Side-chain swaps in a minibinder against an archaeal AAA domain-containing protein

Binding along an exposed beta strand poses two chemical problems at once: the binder has to satisfy the strand's backbone hydrogen bonds, and its side chains have to fit the greasy and charged groups on either side. Here the strand lies between helices in an archaeal AAA domain-containing protein, and the binder is a 67-residue miniprotein. All structures and binding changes below are computational predictions, not experimental observations.

Target sequence: MWYYYVFAKLAEAPTLARSYTETEGKKLKYRTVYIKLEKYVNDFLVGNTENRLIVLPGLRGVGKTTVIFQIYEYLLHQKKVAQDRILYFSTDELKAYLDGRIVDAINIFIQEVHRTSLVNLDREVFILIDEAHFDKEWAQAAKIVFDQTKKAFLIVTRSLALNLELSMDVARRAKRGVMFPMNFSEYLL

Starting binder: MVEFIELKRDHIVVVFDLGNGKEKKIPIPLSYLNKYDKLAQRQARKLIKKESKAMRRVLKLVVKMFQ

Predicted starting complex, target first:
Amino acid sequence: MWYYYVFAKLAEAPTLARSYTETEGKKLKYRTVYIKLEKYVNDFLVGNTENRLIVLPGLRGVGKTTVIFQIYEYLLHQKKVAQDRILYFSTDELKAYLDGRIVDAINIFIQEVHRTSLVNLDREVFILIDEAHFDKEWAQAAKIVFDQTKKAFLIVTRSLALNLELSMDVARRAKRGVMFPMNFSEYLL
Amino acid sequence: MVEFIELKRDHIVVVFDLGNGKEKKIPIPLSYLNKYDKLAQRQARKLIKKESKAMRRVLKLVVKMFQ
């Protein structure tokens, strides 16, 4: 059950990423964030492992997933990282389908796809985790991975706690035409 | 606004985008983020109080994110 889920995520990711980047990837406001994330990724690939876990705080929920998939496309097509070394999943979906934790998904990925453990991981992997707030233990999972290996690069999207609750309610209302603020400065400044 | 949060071995770094390619980085020790430790909470409040009112509000939210 778990390993079928992980293999399905690996298989579907290229198509999902292309869908997001062909539609949303040209928006100017995301270009600067993407370029900076690209730099973090490139530093990791040349051996600078100090910044191998990046939290992307979702100030505007729609843009975070697009930026994640821009990084996915970069890794797969420009850096030629093997598809089975780039895991994407949404924590919302993980909770809904498996009632699973982020740490469990990562361990299954390492154990079943790469036949190793985090401590023994000898090749780079990239783990892109959307909506991490659905797992209350996300920060502990990220720290466990950070501490056990220098071969895993993590990007985690997560709204600030207050903004997240508002974003979920606003997102439901936005599907019904309720306005969501374009600017979160009230919460950030 | 907060652009990224870098997780390090013993601290986080809150990276603020100030515009025009300028950034401000505020390190917060992980030891200050323990919600069950009153001394840690006091230390976090003192660290946050040194910043502007606008940044203070955001840093409080970031601290809660990691608790």
């Amino acid at each position: 059950m778990w390993y079928y889920y992980v293999f399905a995520k690996l298989a579907e990711a290229p198509t999902l990423a292309r869908s997001y980047t062909e539609t949303e990837g040209k928006k100017l406001k995301y270009r600067t964030v993407y370029i900076k994330l690209e730099k973090y990724v490139n530093d990791f690939l040349v051996g600078n492992t100090e910044n191998r876990l990046i939290v992307l705080p979702g100030l505007r929920g729609v843009g975070k997933t697009t930026v994640i998939f821009q990084i996915y496309e970069y890794l797969l097509h420009q850096k030629k990282v093997a598809q089975d070394r780039i895991l994407y999943f949404s924590t919302d979906e993980l909770k809904a389908y498996l009632d699973g934790r982020i740490v469990d998904a990562i361990n299954i990925f390492i154990q079943e796809v790469h036949r190793t453990s985090l401590v023994n991981l000898d090749r780079e992997v990239f783990i892109l985790i959307d909506e991490a707030h659905f797992d209350k233990e996300w920060a502990q999972a990220a720290k466990i991975v950070f501490d056990q290996t220098k071969k895993a690069f993590l990007i985690v999207t997560r709204s600030l706690a207050l903004n997240l609750e508002l974003s979920m309610d606003v997102a439901r209302r936005a599907k019904r035409g309720v306005m969501f603020p374009m600017n979160f400065s009230e919460y950030l400044l | 606004m907060v652009e990224f949060i870098e997780l390090k071995r013993d601290h986080i770094v809150v990276v603020f985008d100030l515009g025009n390619g300028k950034e401000k980085k505020i390190p917060i020790p992980l030891s200050y983020l323990n919600k069950y430790d009153k001394l840690a909470q006091r230390q976090a409040r003192k660290l946050i109080k040194k910043e502007s009112k606008a940044m203070r509000r955001v840093l409080k939210l970031v601290v809660k994110m990691f608790q």

The binder's first strand pairs with the target's, with backbone hydrogen bonds from binder I5 and L7 to target V55 and L53. Binder F4 and E6 face the target helix bearing K36 and Y40, while M65 and F66, on the binder's second helix, rest against target W138. Each variant is compared with the parent sequence, meaning the best design up to that point.

1. M1F+V62K changes the binder's first residue and a valine in its second helix, neither in steady contact with the target. The variant scores below the parent sequence. It has no reliable docked position, so contacts cannot explain the loss.

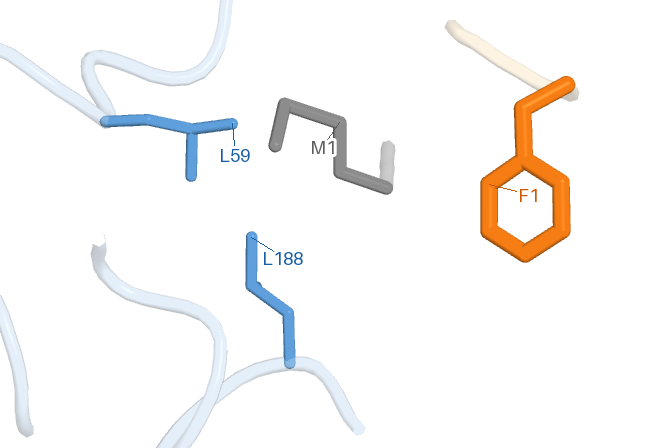
M1F near target L59 and L188, with the variant overlaid on the earlier pose; close-ups show the old side chain in gray, the new one in orange and target residues in blue. Dashes in these pictures mark polar contacts in a single prediction; the description keeps to bonds found in a majority of the models.

2. L7V+V58Q shortens a strand leucine that lies against target L53 and A142, and replaces a second-helix valine with no lasting target contact. The result is a large predicted gain, and both swaps enter the parent sequence. V7 keeps the backbone bond and packing with target L53 but leaves A142. The binder shifts, bringing its F66 onto target V55 and giving up a few contacts, including that of its L30 with target K143. Valine favors strand geometry and may seat the pairing better, though Q58 could also contribute.

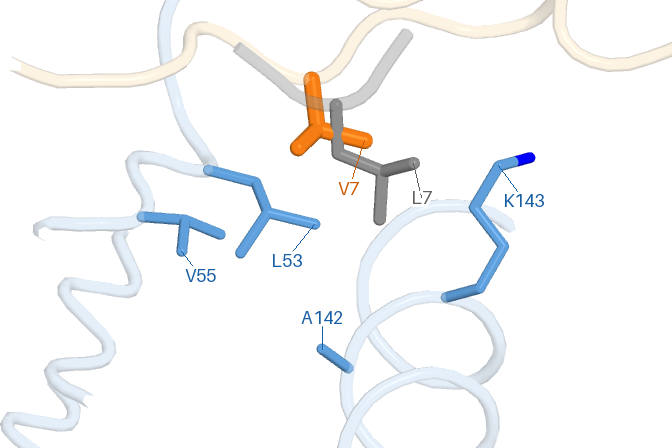
L7V among target L53, V55, A142 and K143.

3. I5F+L61M alters the strand residue paired with target V55 and a helix leucine that now sits on target L160. Predicted binding is much weaker. F5 retains the backbone bond and reaches target P57, but M61 only grazes target L164. In the shifted pose, binder V2, M65 and F66 lose target P57, W138 and V55, respectively. The bulky ring may be pushing its neighbors out of place, or methionine may fit the helix contact poorly.

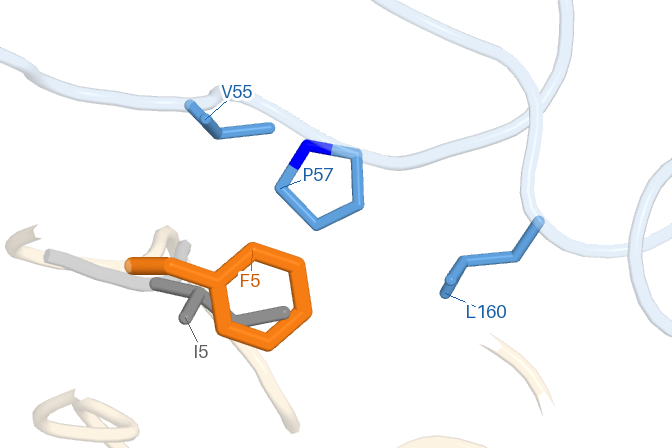
I5F with target V55, P57 and L160, the old binder overlaid on the new pose.

4. E3I+L61I replaces a strand glutamate that touches target V33 and forms a salt bridge with K36, along with the leucine on target L160. The variant ranks about level with the parent sequence, which is kept. I3 makes only glancing contacts, while I61 still meets target L160 despite a shift in pose. The salt bridge appears dispensable.

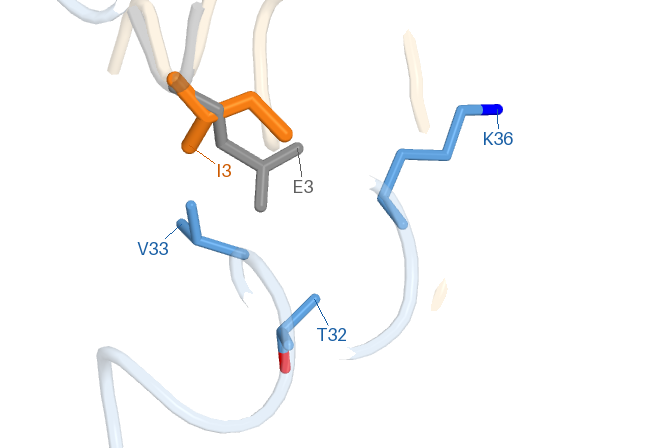
E3I beside target T32, V33 and K36.

5. I5R+K25R puts arginine in place of the isoleucine against target V55 and of a third-strand lysine that brushes target Y40. This ranks far lower, and no dependable pose emerges. A plausible cause is the cost of burying a charge against valine in the middle of the paired strand, although K25R is not tested separately.

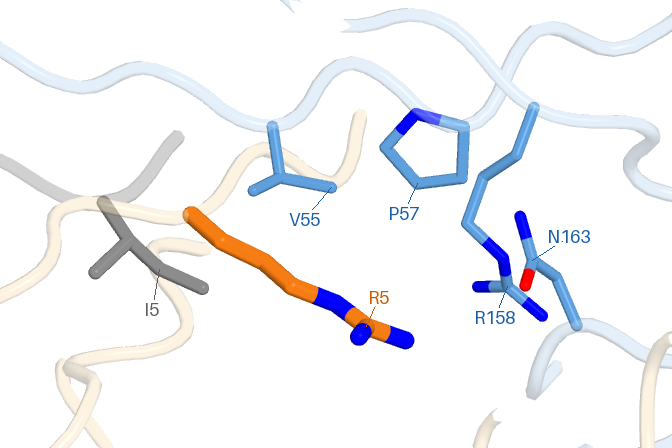
I5R with target V55, P57, R158 and N163.

6. M1I+L59Y swaps the binder's first residue and a second-helix leucine, neither of which steadily touches the target. The outcome is a predicted loss. The new side chains make no steady contact either, so the interface offers no explanation.

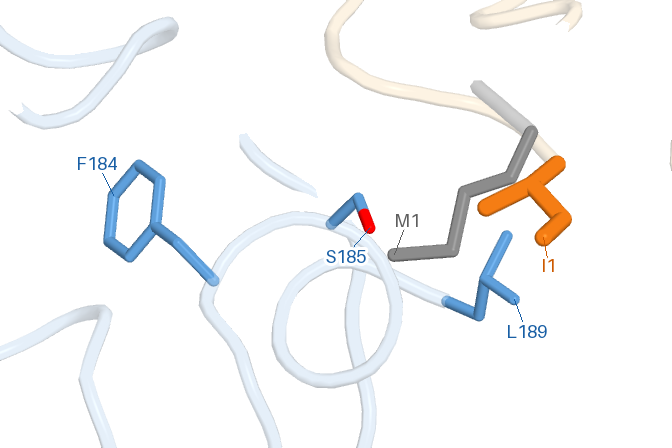
M1I near target F184, S185 and L189.

7. F4L+Q41R trims the strand phenylalanine lying on target K36, Y40, I54 and L56, and changes a first-helix glutamine with no regular target partner. The variant ranks higher and becomes the parent sequence. L4 keeps all of those contacts except L56. Binder E3 gains packing with target K36 and binder E6 with target N51, while F66 leaves target V55. The smaller side chain may let the strand settle more snugly, but an indirect effect of R41 cannot be excluded.

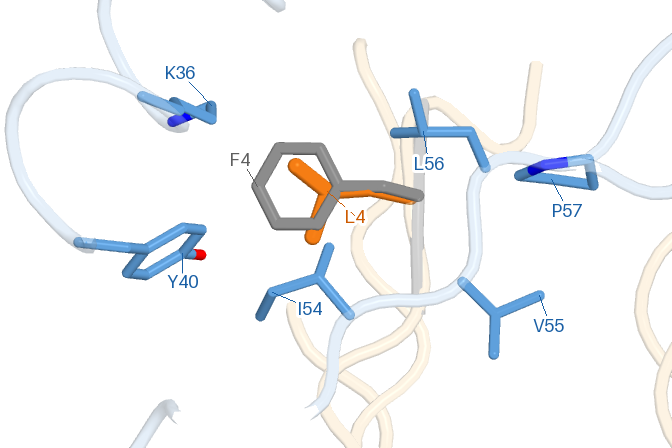
F4L among target K36, Y40, I54 and L56, the old binder overlaid on the new pose.

8. E6D+K8R makes two charge-preserving swaps. Binder E6 hydrogen-bonds to target Y40 and lies against Y40, N51 and I54, and loop residue K8 hydrogen-bonds to target N51. The predicted loss is large. D6 bonds to N51 and no longer reaches Y40, while R8 only skims target E50, N51 and F146. The pose moves, and binder R9 loses its backbone hydrogen bond to target K143. Side-chain length and shape seem to matter here even when charge is conserved.

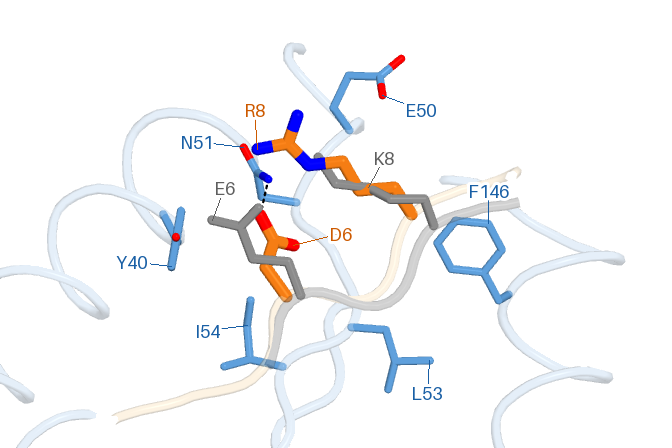
E6D+K8R with target Y40, E50, N51, I54 and F146.

9. E3L+E6Q removes two negative charges from the strand, one against target V33 and K36, the other bonded to target Y40. Predicted binding is essentially unchanged, and neither swap is carried forward. L3 covers the same two residues, and Q6 keeps the Y40 bond and the I54 contact. Glutamine has glutamate's reach, which suggests that length counts for more than charge at binder position 6.

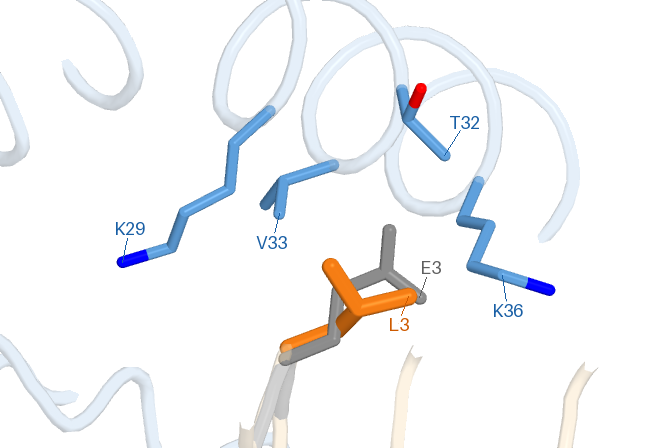
E3L beside target K29, T32, V33 and K36.

10. R9I+L61K replaces a loop arginine, which makes a backbone hydrogen bond to target K143 but sits near the like charge of target R52, and the leucine on target L160. The variant scores far below the parent sequence. I9 rests on target F146 without the K143 bond, and K61 still lies against L160. Losing that bond, placing a charge on a nonpolar patch, or both may outweigh any relief from repulsion.

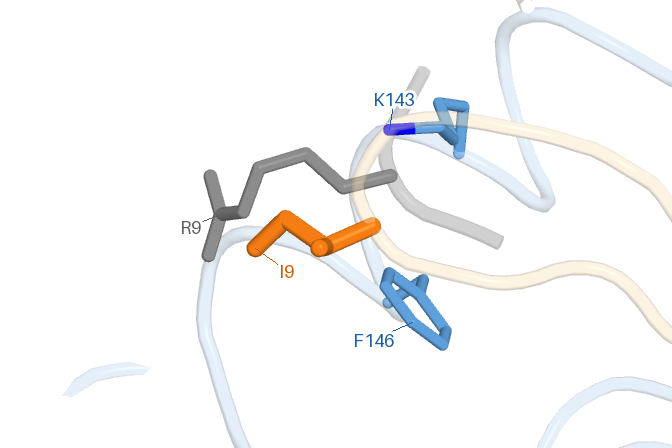
R9I with target K143 and F146.

11. N34L+V62R changes a loop asparagine without steady target contact and the helix valine that now lightly touches target L160. It ranks much lower. The binder cannot be placed with confidence, as also happens with lysine at position 62, hinting that a long, positive side chain is unwelcome there.

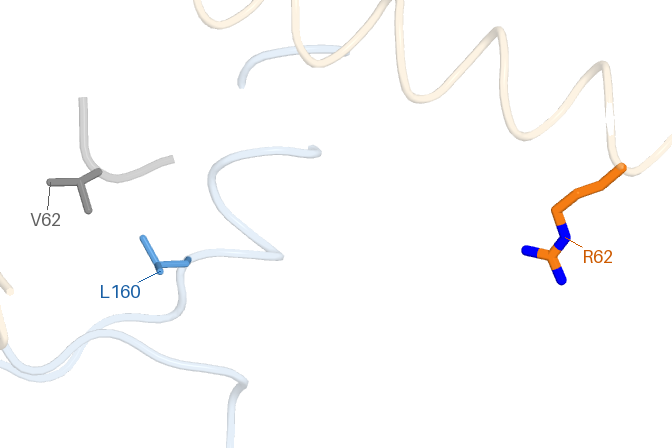
V62R near target L160, the variant overlaid on the earlier pose.

12. L4F+K35E restores phenylalanine where leucine meets target K36, Y40 and I54, and reverses the charge of a loop lysine with no stable target contact. Predicted binding is weaker. F4 regains target L56, but binder E6 loses its packing with target N51. This mirrors variant 7 and supports a preference for leucine, though both comparisons include a second swap.

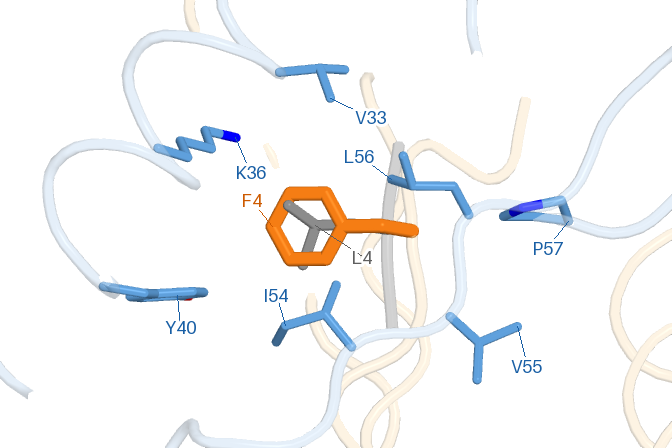
L4F among target V33, K36, Y40, I54 and L56.

13. E3M+V62W replaces the glutamate on target V33 and K36 and the valine at the edge of target L160. A large predicted loss follows. M3 adds target T32, and W62 presses against target P57 and L160. However, the binder shifts, its M65 comes off target W138, and its K25 approaches the like-charged target K36. Since other nonpolar residues are tolerated at position 3, crowding by tryptophan is the likelier cause.

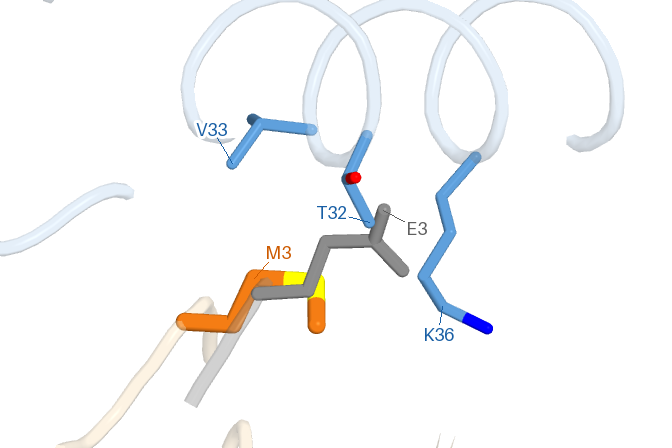
E3M beside target T32, V33 and K36.

14. L4R+M65Q puts polar groups at two nonpolar positions: the strand leucine on target K36, Y40 and I54, and the helix methionine on target W138, R158 and L160. The variant scores far below the parent sequence and yields no trustworthy pose. Arginine would plausibly repel K36, and glutamine would be a poorer partner for W138, but their shares cannot be separated.

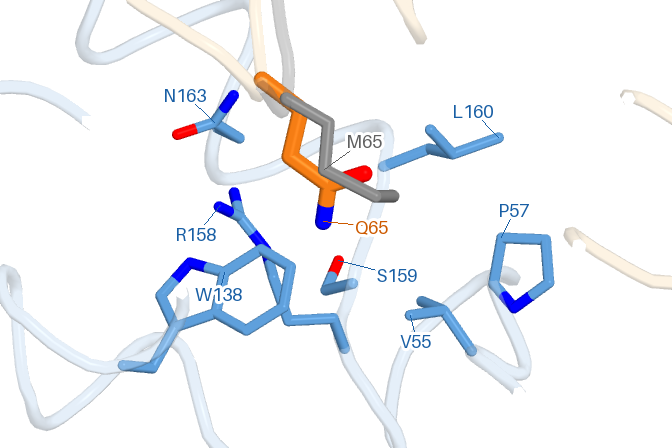
M65Q near target W138, R158 and L160, the variant overlaid on the earlier pose.

15. I5V+E6F shortens the isoleucine paired with target V55 and puts a ring in place of the glutamate bonded to target Y40. It ranks about the same, so the parent sequence stands. V5 keeps the backbone bond but loses side-chain packing. F6 covers target Y40, N51 and I54, while binder L4 loses target K36 and Y40. Aromatic packing may offset the missing hydrogen bond and the other lost contacts.

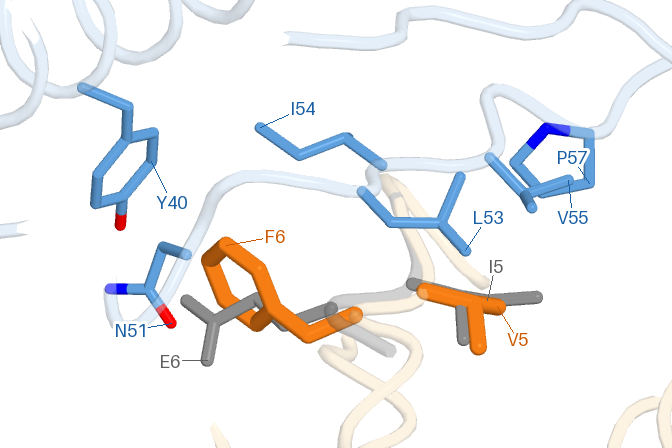
I5V+E6F with target Y40, N51, I54 and V55.

The best design overall is variant 7, which carries F4L+L7V+Q41R+V58Q. It ranks far higher than the starting binder, and its interface is predicted with confidence.

Final binder: MVELIEVKRDHIVVVFDLGNGKEKKIPIPLSYLNKYDKLARRQARKLIKKESKAMRRQLKLVVKMFQ

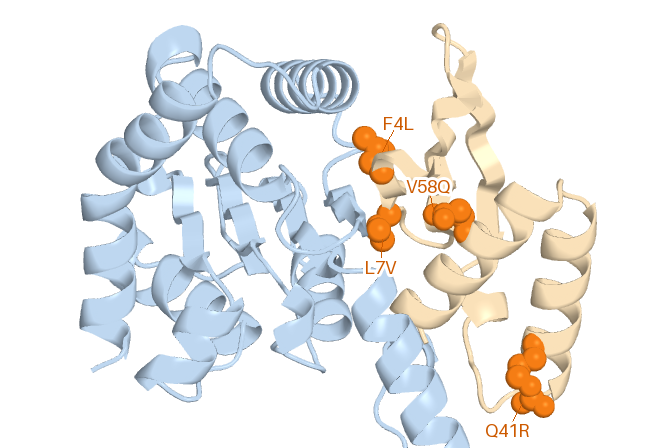
The final complex, with the target in pale blue, the binder in pale orange and side chains that differ from the start as orange spheres.

For this target, the predictions favor a binder strand paired to target V55 and L53 through positions 5 and 7, with compact, beta-branched side chains: isoleucine or valine at 5 and valine at 7. Leucine appears to suit position 4, against target K36, Y40 and I54. Position 6 seems to need enough reach to meet target Y40, which glutamate, glutamine and phenylalanine all provide, while position 3 accepts glutamate, leucine or isoleucine. The higher-ranked designs also keep the loop hydrogen bonds from binder K8 and R9 to target N51 and K143.

On the binder's second helix, the predictions favor leucine or isoleucine at 61 against target L160, a small residue such as valine at 62, and M65 and F66 against target W138. They argue against positive charge at binder positions 4, 5, 61 and 62, large rings at 5 and 62, and a short aspartate at 6. Because every variant combines two swaps, each of these single-position preferences remains an inference.